# Designing a helical minibinder for a family 9 glycosyltransferase

How can a small helical protein cover a patch of aliphatic and aromatic side chains with charged groups at its edge? Nonpolar surfaces must fit without crowding, and any polar group buried between them needs a partner to replace water. This site belongs to a glycosyltransferase family 9 protein from the Bacteroidota/Chlorobiota group.

Target: MFEETRRTIGIAIARLFLGRKDAAPVTFSTLFTSARTALVIIPENQQHRTVVLPALQQLQNKFQGNRLTIIVNETFRELAGPFSRSTVVPVAKDHLNFFFLPKRSFFHRVLNQRYDVVVDLNLTLVPTGAYFARSVNAPLKVGFSQEHADAFYNFQFAAAPNRNPKMRYEQLLRTLSMF

Starting binder, 94 residues: MSEEEEIYSAIYKLERALDILEKLIELLKKVVKEMEEARKKQKQKKKEGGDSGDSEEILMAQMLYIFKKLIEALTKKRDRVRARLRRLRRRLRR

Modelled complex:
């Protein structure tokens, strides 16, 4: 009940409490091509689940040897089944508060670990994904361009207008490979 | 960084936080108003012999409680931010 309103409030709360820390400017050491470890956040939207798989495969190919951590909603954890060489972190409903923000006690290891890059594959701004992107220790934080995204990502990707989700993910990965 | 530059930076950050706080409080008050109106319609349906689920009424009451407590907490934070802003602005004029 009132899920979209709860999500909007969750984003606002995260903007207030997580706020953009004084982040270092993007430097050569934050380039995607030089990154060795990554955290990726799977979209929550049901329509995006299957179209995201080629992007996940590309990310697993780059971040081999258990260097990729995958944040995924528990209800479609099976999406990550083919990615057994990656660390899968399922997010259950009771791991989130009323506003869909993660309870830190369930994610201590992820939140304290270092990554070279975080990639949020949600095409819209969602509180769970935004929280992880902002809170995880990484110098490069990638997300899709939209209102308030600057509070959570220091690299915002804008796909060409009218692109379907599959093309947006393809363009994102091509763009990241140039850096 | 000079002391003045640090004060300007703090003011900027607090003004942004205040803007977010004020907009969030306005949103929550609007949501609470809409929920209270929906709750009134639900109670009228019950009186007219409608069979609305008690679980919906309980959930609505719980959500209203949560939102009202959040408004209270955010309002207190807004007032503290306003007070800090007034103090910092006075320091710049000296």
């Amino acid at each position: 009940m009132f899920e979209e309103t709860r999500r909007t409030i969750g984003i606002a709360i995260a903007r207030l409490f997580l706020g953009r820390k004084d982040a270092a400017p993007v430097t050569f050491s934050t380039l995607f091509t030089s990154a060795r470890t990554a955290l990726v956040i799977i979209p929550e939207n049901q329509q995006h689940r299957t179209v995201v798989l080629p992007a996940l495969q590309q990310l697993q190919n780059k971040f081999q040897g258990n260097r990729l951590t995958i944040i995924v909603n528990e209800t479609f954890r099976e999406l990550a089944g083919p990615f057994s060489r990656s660390t899968v972190v399922p997010v259950a409903k009771d791991h989130l508060n009323f506003f869909f923000l993660p309870k830190r006690s369930f994610f201590h290891r992820v939140l304290n670990q270092r990554y070279d890059v975080v990639v949020d594959l949600n095409l819209t701004l969602v509180p769970t994904g935004a929280y992880f992107a902002r809170s995880v220790n990484a110098p490069l934080k990638v997300g899709f361009s939209q209102e308030h995204a600057d509070a959570f990502y220091n690299f915002q990707f804008a796909a060409a207008p009218n692109r379907n989700p599959k093309m947006r993910y393809e363009q994102l990965l091509r763009t990241l490979s140039m850096f | 960084m000079s002391e003045e530059e640090e004060i300007y930076s703090a003011i900027y950050k607090l003004e942004r936080a205040l803007d977010i706080l004020e907009k969030l409080i306005e949103l929550l008050k609007k949501v609470v108003k809409e929920m209270e109106e929906a709750r009134k319609k639900q109670k009228q349906k019950k009186k007219e012999g409608g069979d609305s689920g008690d679980s919906e009424e309980i959930l609505m009451a719980q959500m209203l409680y949560i939102f009202k407590k959040l408004i209270e907490a955010l309002t207190k934070k807004r007032d503290r931010v306003r007070a800090r802003l007034r103090r910092l602005r006075r320091r710049l004029r000296r």

All structures here are computed, and each outcome is a forecast of binding, not a measurement.

The binder's first helix lies along target F2, T5, I9, A12, R15 and L16, while its second meets M1, F2, I9, F98 and F99. Substitutions are always in the binder, and each round is compared with the parent sequence, the best design so far.

## Round 1: E3R

E3R leaves predicted affinity essentially unchanged. Neither side chain engages the target from this spot early in the first helix, which probably explains why reversing the charge matters so little. Binder I66 loses contact with target F98, and the substitution is not kept.

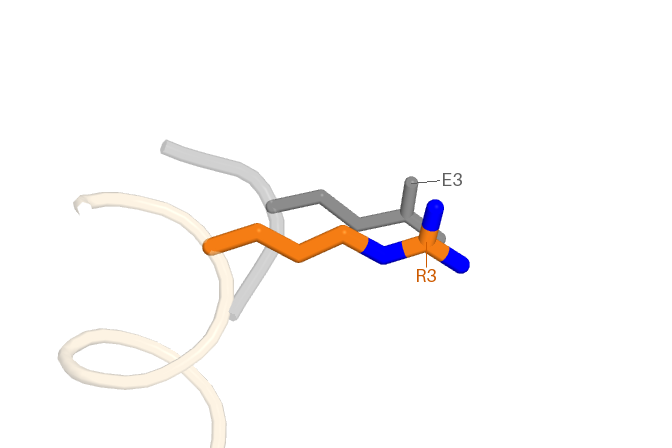
E3R, with no target residue near enough to draw; close-ups show old side chains in gray, new ones in orange and target residues in blue. Each close-up shows one of several predicted models, with close polar atoms joined by dashes; the text goes by what most predictions agree on, which may be fewer bonds.

## Round 2: R16E/A38M/K77R

With R16E/A38M/K77R, predicted affinity increases. Binder position 16 trades a salt bridge with target D150 for a glancing contact with target R20. Methionine at 38 reaches target F2, which alanine did not, and arginine at 77 brushes target F17. Added nonpolar contact may outweigh the lost salt bridge, though no substitution is isolated. All three enter the parent sequence.

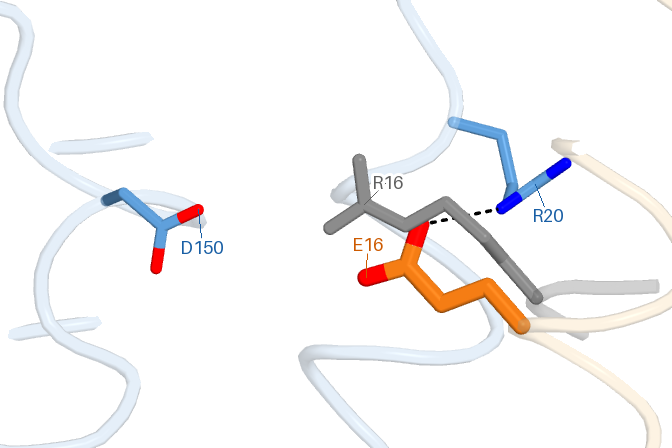
R16E, with target R20 and D150.

## Round 3: M35L

M35L gives a better predicted binder and is carried forward. Methionine at this first-helix position rested against target F2, whereas leucine only grazes M1 and F2. The contacts do not explain the gain, although a less flexible side chain may cost less to hold in place.

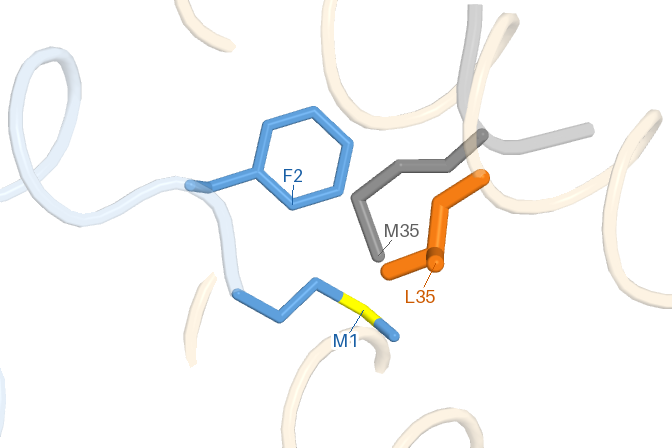
M35L, with target M1 and F2.

## Round 4: I20Y/M38W

I20Y/M38W is much less likely to bind, by the model, which cannot place it reliably. In the parent sequence, binder I20 lies against target A12, R15 and L16, and binder M38 covers M1 and F2. Either aromatic ring could be too bulky for its place.

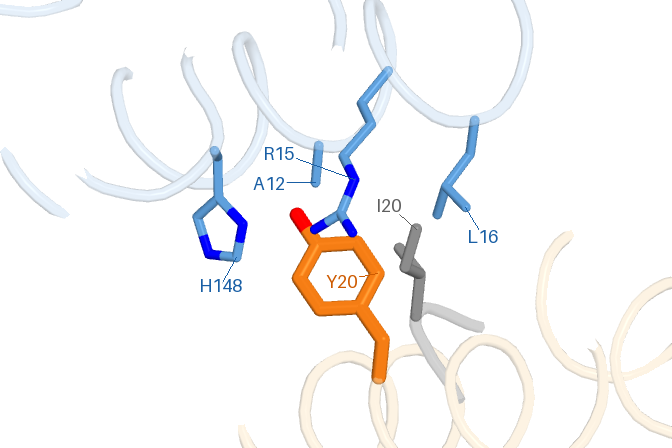
I20Y, with target A12, R15, L16 and H148.

## Round 5: F67Y

Predicted affinity decreases sharply with F67Y. The second-helix ring still meets target F98 and F99, though binder V31 loses target F2. The only chemical addition is a hydroxyl, so a plausible cost is burying a polar group among nonpolar neighbors.

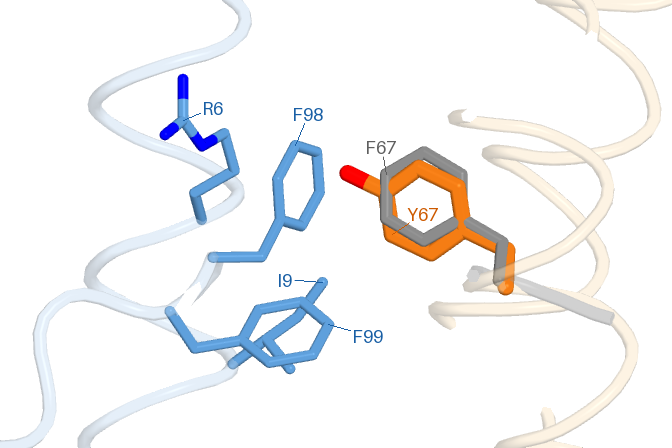
F67Y, with target R6, I9, F98 and F99.

## Round 6: L24M/M63F

L24M/M63F is expected to hurt considerably. Binder position 24 retains target I9 and A12, and position 63 retains M1, F2 and F98. Elsewhere, binder L27 gains target T5 and I9, and V31 gains T5, but binder M38 loses F2, while I66 and F67 lose F99. The new shapes may shift the helices away from the target's aromatic rings.

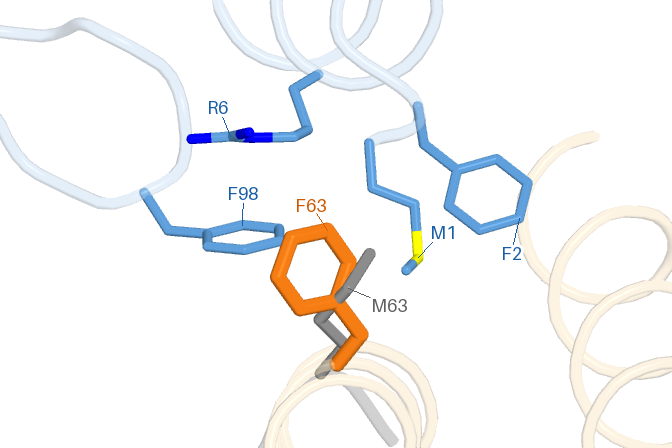
M63F, with target M1, F2, R6 and F98.

## Round 7: L28F/E34Y/I66L

L28F/E34Y/I66L is a far poorer predicted binder, with no trustworthy placement. Previously, binder L28 met target I9, E34 skimmed F2, and I66 contacted F98 and F99. The added rings might crowd the first helix's face, but the change of branching at 66 could also contribute.

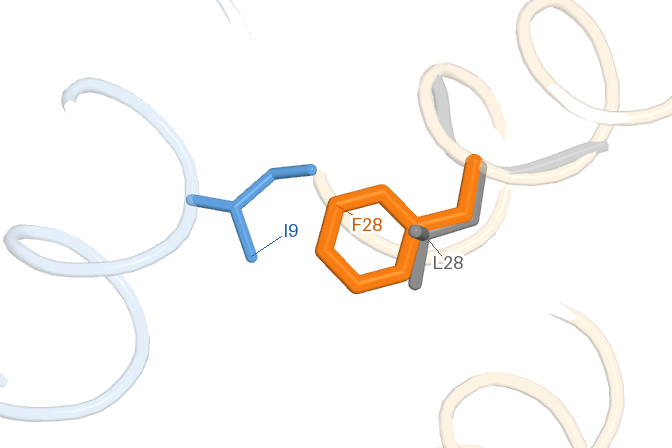
L28F near target I9, with the variant overlaid on the parent sequence's pose.

## Round 8: I20D/E34M/I66V

I20D/E34M/I66V greatly decreases predicted affinity, and the binding geometry becomes uncertain. Aspartate puts a charge where isoleucine covered target A12, R15 and L16, which may be costly despite the nearby arginine. The changes beside target F2 and the F98/F99 pair prevent a firm attribution.

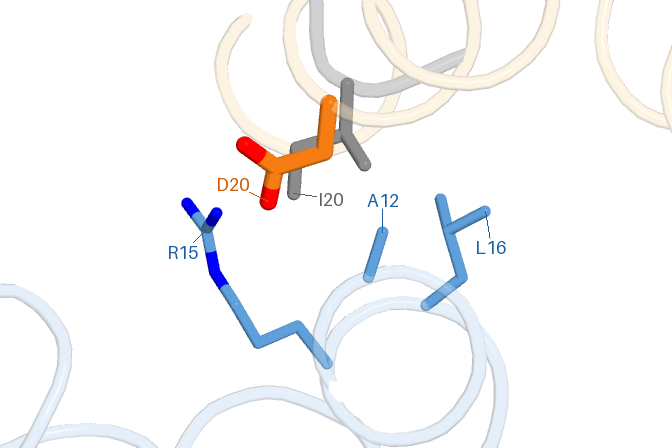
I20D near target A12, R15 and L16, with the variant overlaid on the parent sequence's pose.

## Round 9: A17L

By the model, A17L makes binding far less likely. Alanine on the first helix only grazes target L16, while leucine makes fuller contact. More contact evidently does not guarantee a better fit, and the larger side chain may crowd this end of the interface.

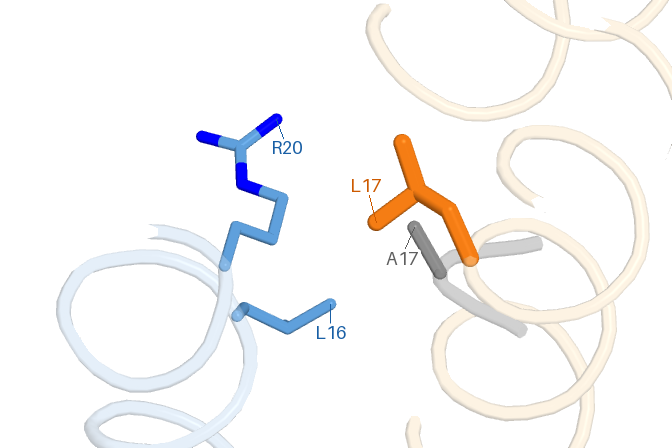
A17L, with target L16 and R20.

## Round 10: I66M

I66M is a poorer predicted binder. Isoleucine on the second helix touches both target F98 and F99, but methionine keeps only F98. Its flexible, unbranched chain seems less suited to this pair of rings.

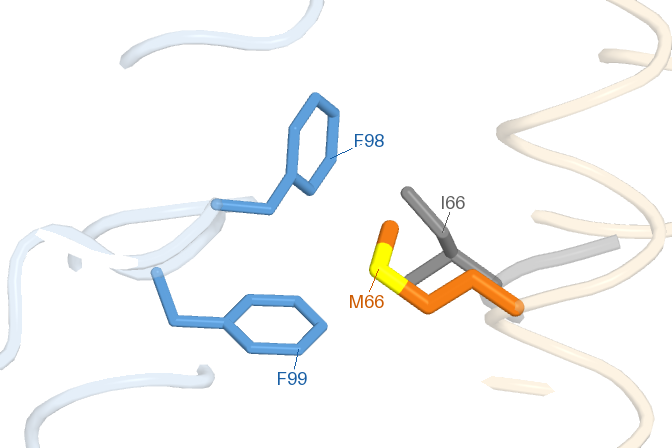
I66M, with target F98 and F99.

## Round 11: L27F/I66V

L27F/I66V brings a large decrease in predicted affinity. Phenylalanine deepens a light contact with target T5 and I9, and valine retains F98 and F99. Binder V31 moves from target F2 to T5, and binder F67 gains I9. These contacts do not clearly account for the loss or assign it to either substitution.

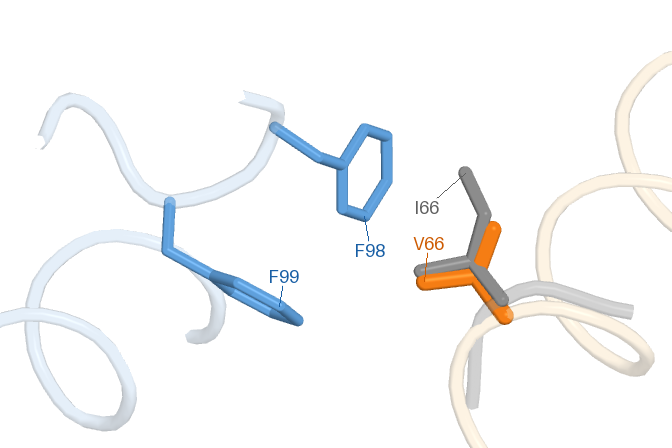
I66V, with target F98 and F99.

## Round 12: M38S/M60P/I66Q

M38S/M60P/I66Q is expected to hurt badly. All three positions lose their target partners: M1 and F2 for 38, M1 for 60, and F98 and F99 for 66. Binder M63 also loses M1. Polar serine and glutamine are poor matches for these nonpolar groups, and proline may disrupt the second helix.

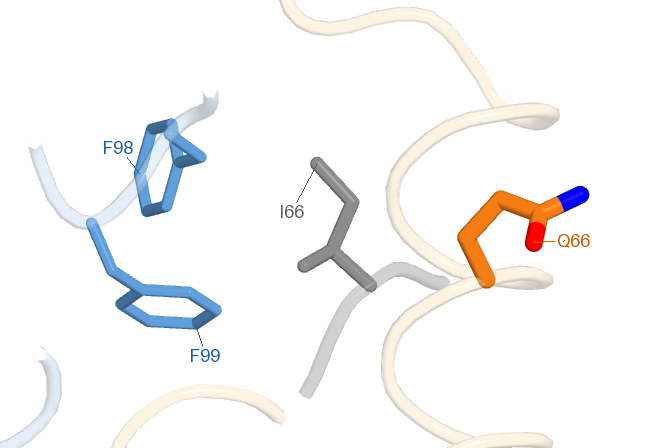
I66Q, with target F98 and F99.

## Round 13: L24I/L59M

Predicted affinity decreases with L24I/L59M. Isoleucine, branching closer to the backbone than leucine, keeps target A12 but loses I9. Position 59 remains in slight contact with target M1. Binder L27 and V31 gain target T5, apparently without making up for the changes.

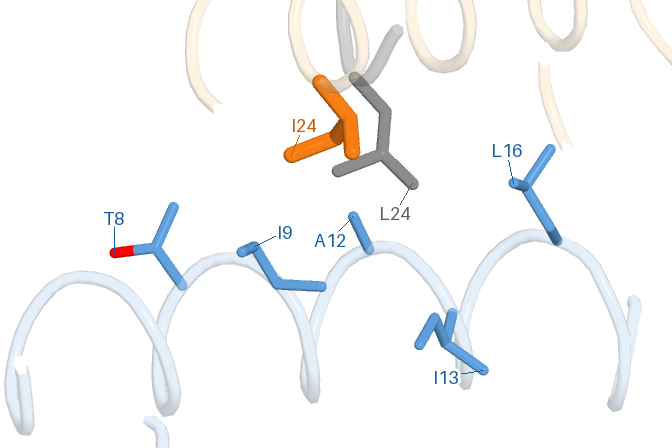
L24I, with target T8, I9, A12, I13 and L16.

## Round 14: L24Q/R77H

L24Q/R77H is much less likely to bind, by the model, and no dependable complex emerges. Glutamine brings an amide to the place where leucine met target I9 and A12. Histidine shortens a side chain that had reached target F17. Either could be responsible.

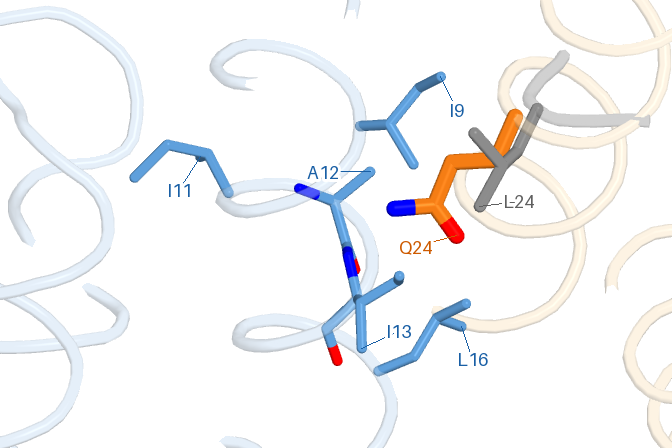
L24Q near target I9, A12, I13 and L16, with the variant overlaid on the parent sequence's pose.

## Round 15: L21A/L74T

L21A/L74T increases predicted affinity. Alanine on the first helix still contacts target L16, while threonine on the second lightly touches L16 and now F17. Binder R77 comes to rest against L16 and hydrogen bonds to its backbone, and binder F67 gains target I9. Together, the smaller side chains may let the helices settle closer. Both join the parent sequence.

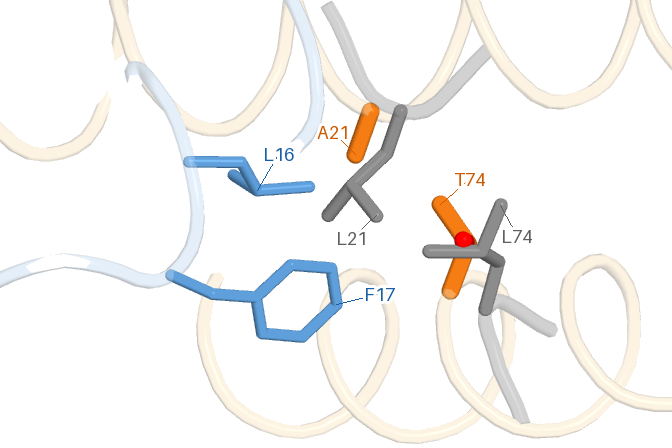
L21A/L74T, with target L16 and F17.

## Round 16: K13H/E34I/E36K

K13H/E34I/E36K is expected to make little difference. Histidine gains contact with target R20, isoleucine firms up a marginal contact with target F2, and position 36 stays off the interface. These peripheral additions bring no net predicted benefit, so the parent sequence stands.

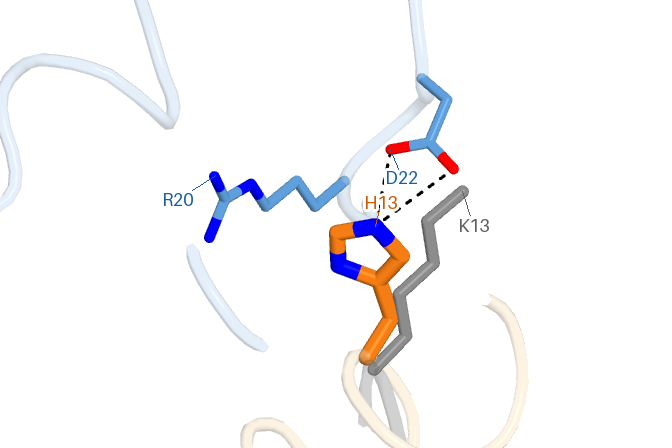
K13H, with target R20 and D22.

## Round 17: V31F/L35Y

V31F/L35Y makes a poorer predicted binder. Phenylalanine extends valine's contact with target F2 to T5, I9 and F98, while tyrosine skims F2 and no longer M1. Binder L24 gains target I13, but binder M63 loses M1 and F2, and I66 loses F98. The new rings may displace the second helix, and neither is kept.

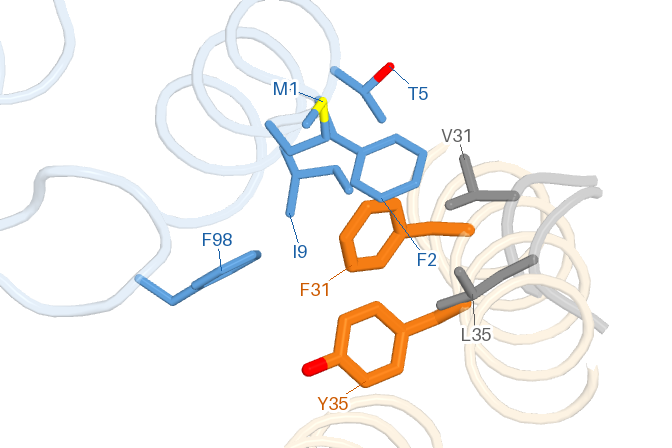
V31F/L35Y, with target M1, F2, T5, I9 and F98.

## The resulting design

The best design comes from round 15 and carries R16E/L21A/M35L/A38M/L74T/K77R. It is a far better predicted binder than the start, with a confidently modelled interface.

Final binder: MSEEEEIYSAIYKLEEALDIAEKLIELLKKVVKELEEMRKKQKQKKKEGGDSGDSEEILMAQMLYIFKKLIEATTKRRDRVRARLRRLRRRLRR

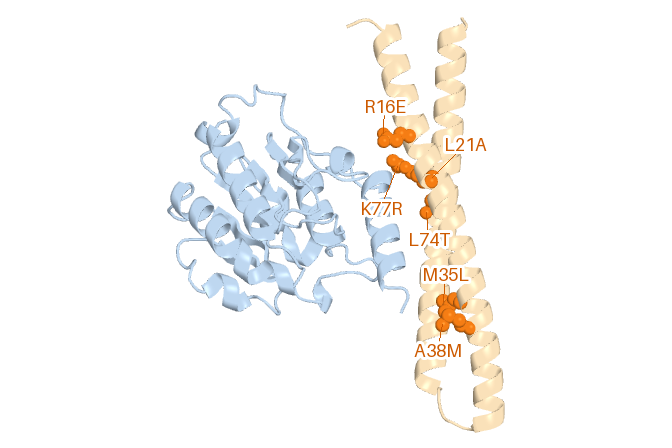
The whole final complex, with the target in pale blue, the binder in pale orange and side chains that differ from the start as orange spheres.

## What this target wants

The predictions favor a closely fitted, mostly nonpolar face. On the binder's first helix, I20 meets target R15, L24 and L28 cover I9, and V31 and M38 cover F2, with leucine preferred to methionine at 35. On the second, M63, I66, F67 and L70 surround target F98 and F99. Isoleucine suits 66 better than methionine, and 67 favors a ring without a hydroxyl.

Around target L16, the predictions favor small side chains: alanine at binder 17 and the alanine/threonine pair at 21 and 74, with R77 reaching the target backbone. The starting salt bridge appears dispensable, although binder E16 ends up near the like charge of target D150 and is not shown to help by itself.

The predictions argue against adding aromatic bulk to the interface, putting polar groups at 20, 24 or 66, and placing proline in the second helix, though these were tried only alongside other substitutions. Extra contacts alone are not enough, particularly when existing ones with target F2, F98 or F99 are lost.